# Reshaping a nanobody against a cyanobacterial endonuclease domain protein

The target is an endonuclease domain-containing protein from Cyanobacteriota, possibly a single domain of it, and the binder is a nanobody. All structures and binding effects here are computed rather than measured, and may be mistaken.

Target sequence: MTDLDLSLLSGRNRRIPEILLQRARELRLRQTTAECILWECLRSRRLHGFKFRRQHNIGRFIADFYCHEAKLVIELDGLVHKRQPEKDAERDAWMQACGLKVLRFENRRVFDDIEEVLEDIGRCLPG

Starting nanobody: QVQLVESGGGLVQPGGSLRLSCVASGFTFSPPLSNWFRQAPGKEREFVAGVILGEGLPYYADSVKGRFTVSRDDAKNTVYLQMNSLKPEDTGVYYCKRLEGLLIPRLWGQGTQVTVSS

Predicted complex (target, then binder):
Amino acid sequence: MTDLDLSLLSGRNRRIPEILLQRARELRLRQTTAECILWECLRSRRLHGFKFRRQHNIGRFIADFYCHEAKLVIELDGLVHKRQPEKDAERDAWMQACGLKVLRFENRRVFDDIEEVLEDIGRCLPG
Amino acid sequence: QVQLVESGGGLVQPGGSLRLSCVASGFTFSPPLSNWFRQAPGKEREFVAGVILGEGLPYYADSVKGRFTVSRDDAKNTVYLQMNSLKPEDTGVYYCKRLEGLLIPRLWGQGTQVTVSS
């Protein structure tokens, strides 16, 4: 079994079982893949001609996707994201106070029903 | 008009293999995605596997990871699903779908039946 740096855990000589580390890597890959799927559908003005940006700075936050013309922020939710609902609510409230619309999608919807995700985004675009 | 035709299904014993094909016609540009779904009797349609066509990046549902492989032949406008180590729970009708933006209707073809039984 490979020893790993477990700086997120307290206590000396602790090991995270390889299966838990593999699951954590798989969850990160699924989050990244979901972002790539949605980006491929949004890039190059593919959605109704609107320009989306990826990993866009807004104040001290980074939005997964952003369309300036629509003042629209898009966030993809992973497992880690679901564990921090109070931080998400604070971020969303701040963005809404700045005049931004925030759409949040579970990663599974990107895999299961990308067309519905794109339709939901499209309803928030001007025009 | 894009048409997608699935083929390659059949009856196979547990542990067996099948290769499904999804042939596109009427295709005039490079759509961003090609996805496979399946539906078992009495259950909702579920995502199985897909590929980002421009990059060739495959992705899989957890239930098939390591057993199924997506590949493609761009010259034939075909996407394949290689299914190995098949289990009874893989039984269902398999559909493919290519996303060509919001102009493509949400149409599901007839699909191809995969039956895994001893």

Numbering runs sequentially along each chain, with no antibody scheme. Target residues are always labelled as such; all others belong to the binder.

The site is mostly helical. It has a hydrophobic patch, made of target I37, C41, F111 and I114, and charged neighbours that include target R30, E40, E115 and E119.

At the start, L33 in CDR1, F47 in the framework, I52 and Y59 in CDR2, and L99 in CDR3 cover this patch. K97 and R106, both in CDR3, form salt bridges with target E115 and E119, respectively. Each mutant is made from the best design so far, called the template, and compared with it.

## Mutant 1: N35->S, Y59->A, R106->K

With these three replacements, the binder ends up with far worse predicted binding. In the template, N35 of CDR1 grazes target I114, Y59 lies across target T33, I37 and F111, and R106 touches target E115 and E116 while pairing with target E119.

The mutant cannot be placed reliably, so its contacts are unknown. Lysine keeps the positive charge, whereas alanine removes a whole aromatic ring. That makes Y59->A the natural suspect, though this combination cannot establish it.

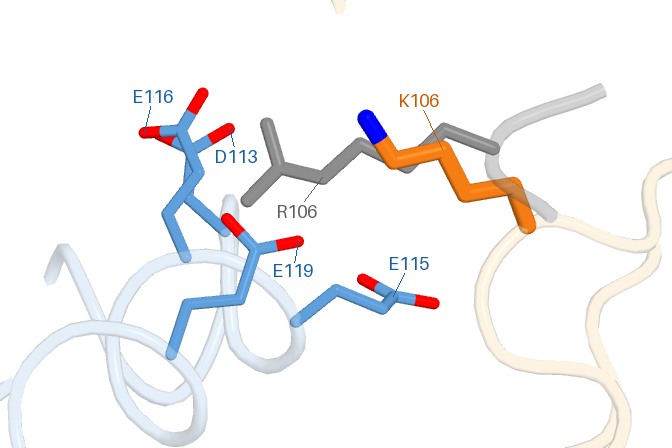
R106->K near target D113, E115, E116 and E119, with the old side chain in gray, the new one in orange and target residues in blue. Each close-up shows one of several predicted models, with close polar atoms joined by dashes; the description keeps to bonds found in a majority of the models.

## Mutant 2: P32->L

In the model, P32->L appears to boost binding, and the mutant becomes the template. This CDR1 proline rests against target E40 and C41; the leucine meets target R46 instead.

Leucine reaches farther and frees the backbone from proline's ring, which may let the loop settle differently. Other contacts shift too: framework R45 gains a salt bridge to target D113, L99 leaves target C41 and L118, and L102 leaves target H48. The benefit therefore cannot be pinned on one contact.

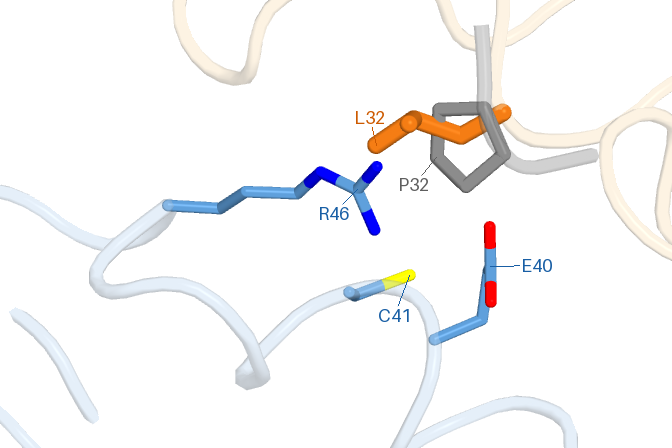
P32->L with target E40, C41 and R46.

## Mutant 3: F29->G, G101->E, P105->T

This variant is predicted to bind more strongly, and all three replacements enter the template. None of the old residues holds a lasting contact with the target, nor does the new G29 in CDR1. In CDR3, however, E101 forms a salt bridge with target R46, and the T105 backbone hydrogen-bonds to target E115.

Glutamate supplies a complementary charge, and replacing proline makes a backbone NH available. Either could explain the gain, but neither is tested alone. Meanwhile, L99 picks up target I114, and the bridge from R45 to target D113 disappears.

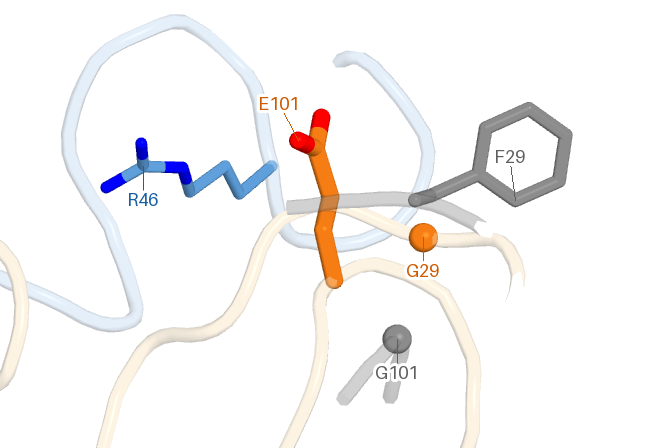
G101->E and F29->G, shown with target R46.

## Mutant 4: Y59->P, L99->V, L102->V

These replacements are expected to leave the binder holding the target far less tightly, so the template stays. Beforehand, Y59 covers target T33, I37 and F111, L99 touches target I114, and L102 brushes target R46. Afterwards, no trustworthy bound arrangement emerges.

Proline removes the aromatic ring and may distort the backbone, while both valines shorten CDR3's reach. Any of these could contribute.

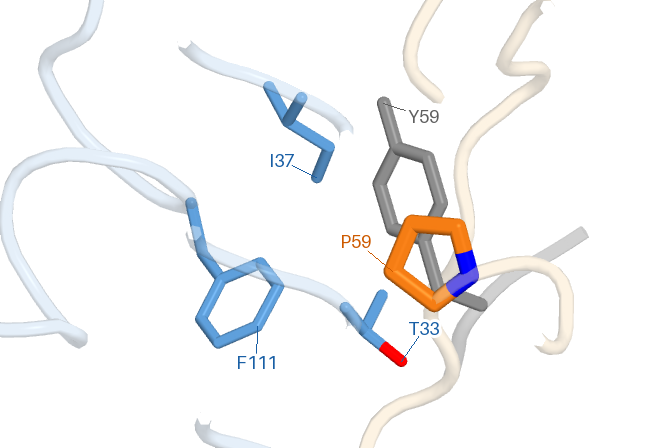
Y59->P with target T33, I37 and F111.

## Mutant 5: R106->Y

For the R106->Y variant, the computed strength of binding shrinks, and it is set aside. Arginine's salt bridge with target E119 gives way to a tyrosine leaning on target E115.

Nearby, L99 loses target I114, and both I104 and the T105 backbone lose target E115. The cause could be the missing charge, or a bulky ring that unsettles CDR3.

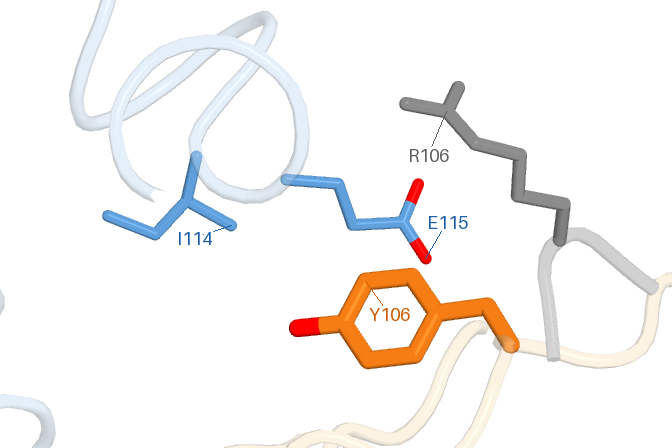
R106->Y near target I114 and E115, with the old binder laid onto the new pose.

## Mutant 6: R106->A

The R106->A variant brings no real predicted gain or loss, and the template keeps arginine. Alanine also gives up the bridge to target E119 and sits against target E115, which again loses its contacts with I104 and T105.

This refines the reading of mutant 5. Those shared losses seem affordable, so tyrosine's penalty more likely reflects its bulk or the displacement of L99. A new hydrogen bond from the Y60 backbone to target R30 may also compensate here.

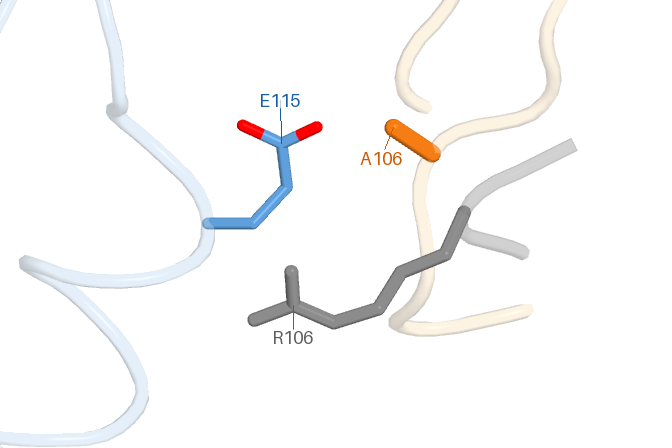
R106->A beside target E115, with the old binder superimposed on the new pose.

## Mutant 7: E55->T

As for E55->T, the modelled binder ends up binding about as well as before, and the template is unchanged. E55 in CDR2 sits near target E40, another negative charge, which the neutral threonine only skims.

Removing a repulsion sounds useful, but this one seems to cost little, perhaps because water screens the charges.

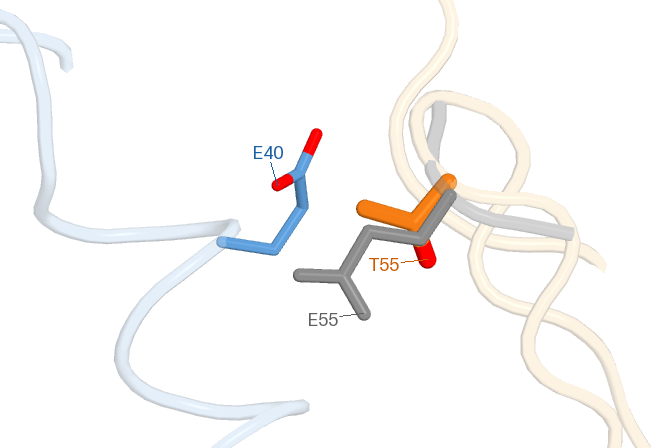
E55->T beside target E40.

## Mutant 8: G54->R, E55->T, P58->L

By the prediction, this CDR2 trio appears to improve binding, and all three are carried forward. Where G54 hardly reaches target E40, R54 lies against target E40 and R43 and forms a salt bridge with the glutamate. It also brings its positive charge near that of target R43, apparently at a tolerable cost.

T55 removes the like-charge pairing with target E40, but neither it nor either residue at position 58 makes a stable contact. Since E55->T alone changes little, R54 is the likeliest contributor, although P58->L could act through backbone shape.

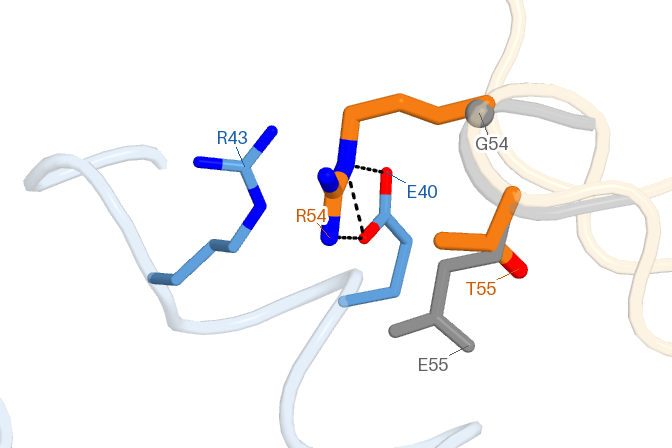
G54->R and E55->T with target E40 and R43.

## Mutant 9: L53->V

The L53->V variant is expected to bind about as strongly, and it is not adopted. Neither leucine nor valine engages the target steadily, although the CDR2 neighbours I52 and R54 do. A modest hydrophobic replacement here seems to have little to disturb.

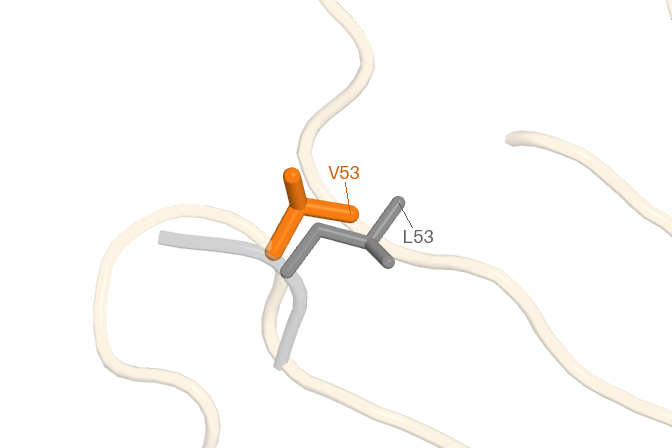
L53->V, with no target residue close enough to be drawn.

## Mutant 10: R54->Q, K97->Y, R106->H

In the model, these replacements leave the binder gripping the target far less tightly, and they are discarded. Salt bridges to target E40, E115 and E119 all vanish. In their place, Q54 touches target E40, Y97 meets target I114, and H106 rests on target E115.

L33 also lifts off target I37, C41 and I114. New contacts from I104 to target R46 and L47, and a hydrogen bond from W108 to target E115, evidently do not make up the difference. Lost charge pairing and lost hydrophobic packing may both matter.

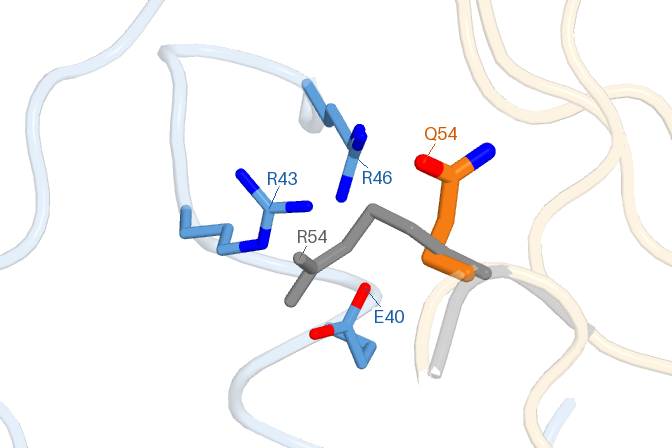
R54->Q with target E40, R43 and R46.

## Mutant 11: R54->Y, L57->I, R106->H

For this variant, predicted binding strength falls, so the template stands. Y54 keeps contact with target R43 but loses the bridge to target E40. In the same loop, L57 touches target C36, whereas the differently branched I57 does not.

H106 lies against target E115 and E119, with a hydrogen bond to the latter replacing the salt bridge. Because position 106 tolerates alanine, the CDR2 losses are plausible causes, though histidine's ring cannot be cleared.

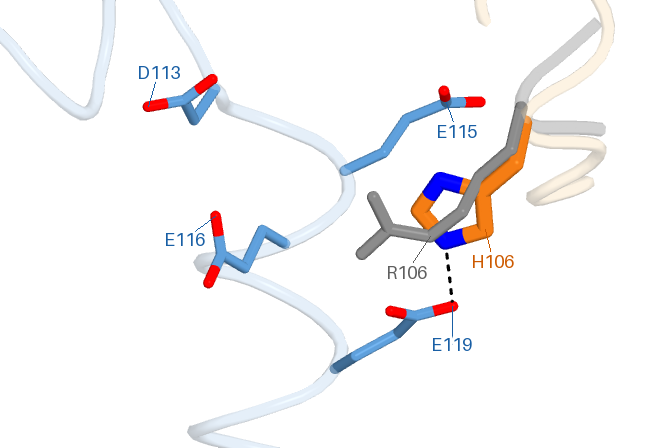
R106->H among target D113, E115, E116 and E119.

## Mutant 12: P31->A, E100->Y, R106->A

This variant is roughly a draw in computed binding, and none of it is kept. Positions 31 in CDR1 and 100 in CDR3 make no persistent target contact before or after. A106 again exchanges the bridge to target E119 for contact with target E115.

Elsewhere, L57 gains target T33, L33 loses target C41, and I104 loses target E115. These shifts seem either minor or mutually offsetting.

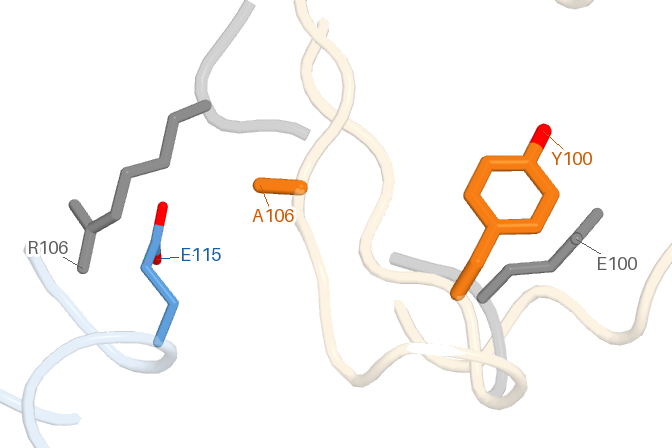
R106->A and E100->Y with target E115, the old binder laid onto the new pose.

## Mutant 13: R54->E, Y59->W, L102->F

With this combination, the binder ends up binding worse in the prediction, and the template is retained. Reversing the charge at position 54 creates bridges to target R43 and R46, but turns attraction to target E40 into repulsion. W59 keeps target I37 and F111 and hydrogen-bonds to the latter's backbone, while losing target T33.

Where L102 only brushes target R46, F102 makes backbone hydrogen bonds with target R46 and H48 and touches target G49. Yet L33 loses target I37 and C41, and framework F37 loses target D112. The added polar contacts may come at the price of a poorer fit on the hydrophobic patch.

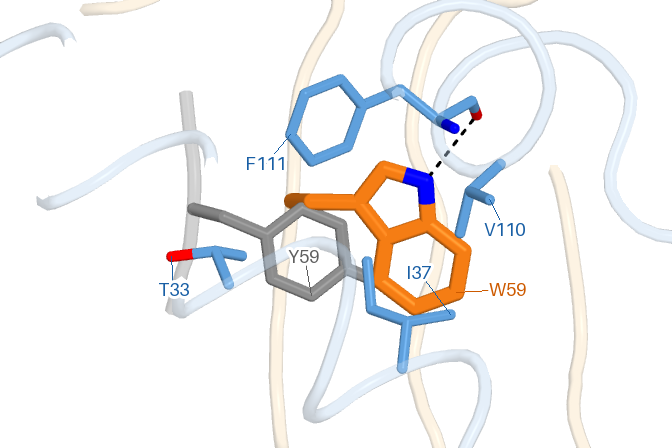
Y59->W with target T33, I37, V110 and F111.

## Mutant 14: Y59->R, L99->E, R106->S

As modelled, these replacements appear to compromise binding severely, and they are dropped. In the current template, Y59 covers target T33, I37 and F111, L99 rests on target E115, and R106 pairs with target E119.

The mutant has no dependable placement, so only chemistry can suggest why. Arginine would put a charge on a largely hydrophobic surface, and E99 would face an acidic residue just as S106 removes a positive charge from the same loop.

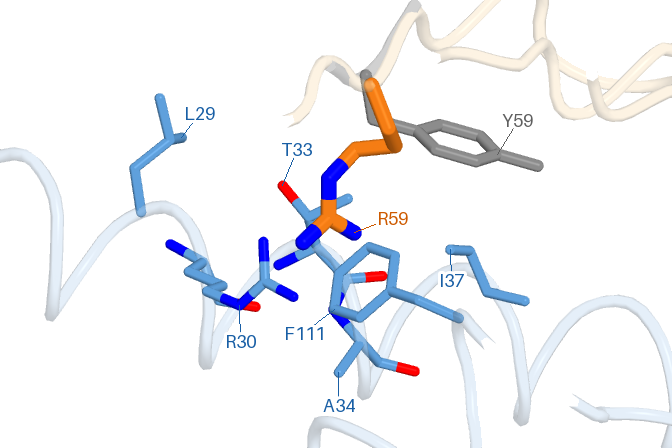
Y59->R near target R30, T33, I37 and F111, with the mutant laid onto the template's pose.

## Mutant 15: Y59->I

The Y59->I variant is predicted to bind much less strongly, so tyrosine stays. Isoleucine touches the same target residues, T33, I37 and F111. Elsewhere, L33 loses target C41, and the F47 backbone gains a hydrogen bond to target D112.

The contacts alone do not explain so large a fall. Tyrosine's broad, flat ring probably fits this surface in a way that a shorter, branched chain cannot. This single replacement isolates position 59, supporting the suspicion that it contributes to the losses in mutants 1, 4 and 14.

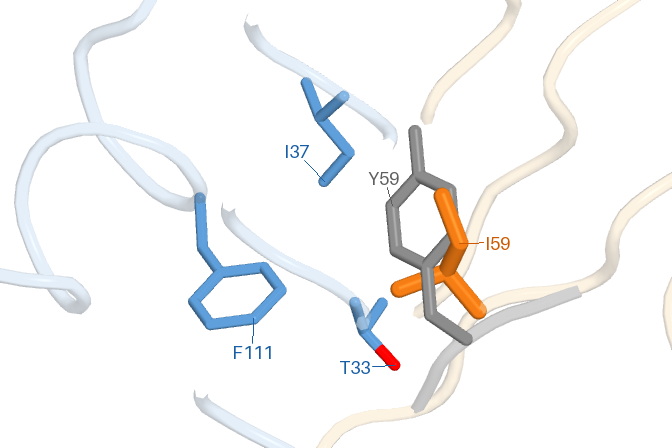
Y59->I with target T33, I37 and F111.

## Mutant 16: R106->A

On the current template, R106->A is expected to leave the binder holding the target about as tightly, and arginine remains. The bridge to target E119 disappears, alanine touches target E115, and I104 loses that same residue.

This time no Y60 hydrogen bond appears, which strengthens the inference that the R106 bridge adds little overall.

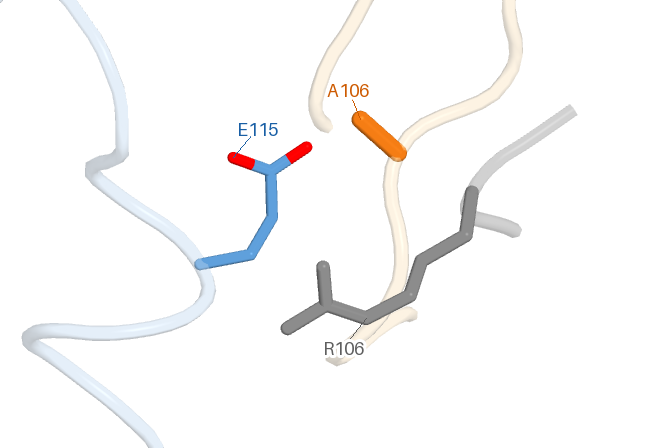
R106->A next to target E115, with the old binder overlaid on the new pose.

## The final design

The best design overall is mutant 8, with far better predicted binding than the start and a confidently modelled interface. It carries F29->G, P32->L, G54->R, E55->T, P58->L, G101->E and P105->T.

Final nanobody: QVQLVESGGGLVQPGGSLRLSCVASGFTGSPLLSNWFRQAPGKEREFVAGVILRTGLLYYADSVKGRFTVSRDDAKNTVYLQMNSLKPEDTGVYYCKRLEELLITRLWGQGTQVTVSS

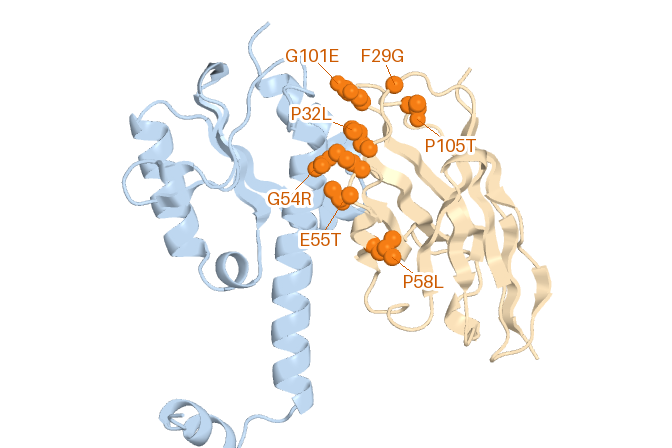
The whole final complex, with the target in pale blue, the binder in pale orange and side chains that differ from the start as orange spheres.

## What this target wants

The predictions favor a well-covered hydrophobic patch, with tyrosine at position 59 against target T33, I37 and F111. Every mutant lacking that tyrosine fares worse, though only isoleucine is tested alone. L33, F47, I52 and L57 provide the surrounding nonpolar packing, and leucine is preferred to proline at position 32, beside target R46.

Around the patch, they favor complementary polar groups: R54 for target E40, E101 for target R46, and K97 and the T105 backbone for target E115. Support for each comes from combined replacements, so their individual worth is uncertain.

The predictions discourage removing several salt bridges together, placing tyrosine at position 106, and gaining peripheral contacts while pulling L33 off the patch. An acid at position 99 is also suspect. Alanine at 106, valine at 53 and threonine at 55 each make little predicted difference.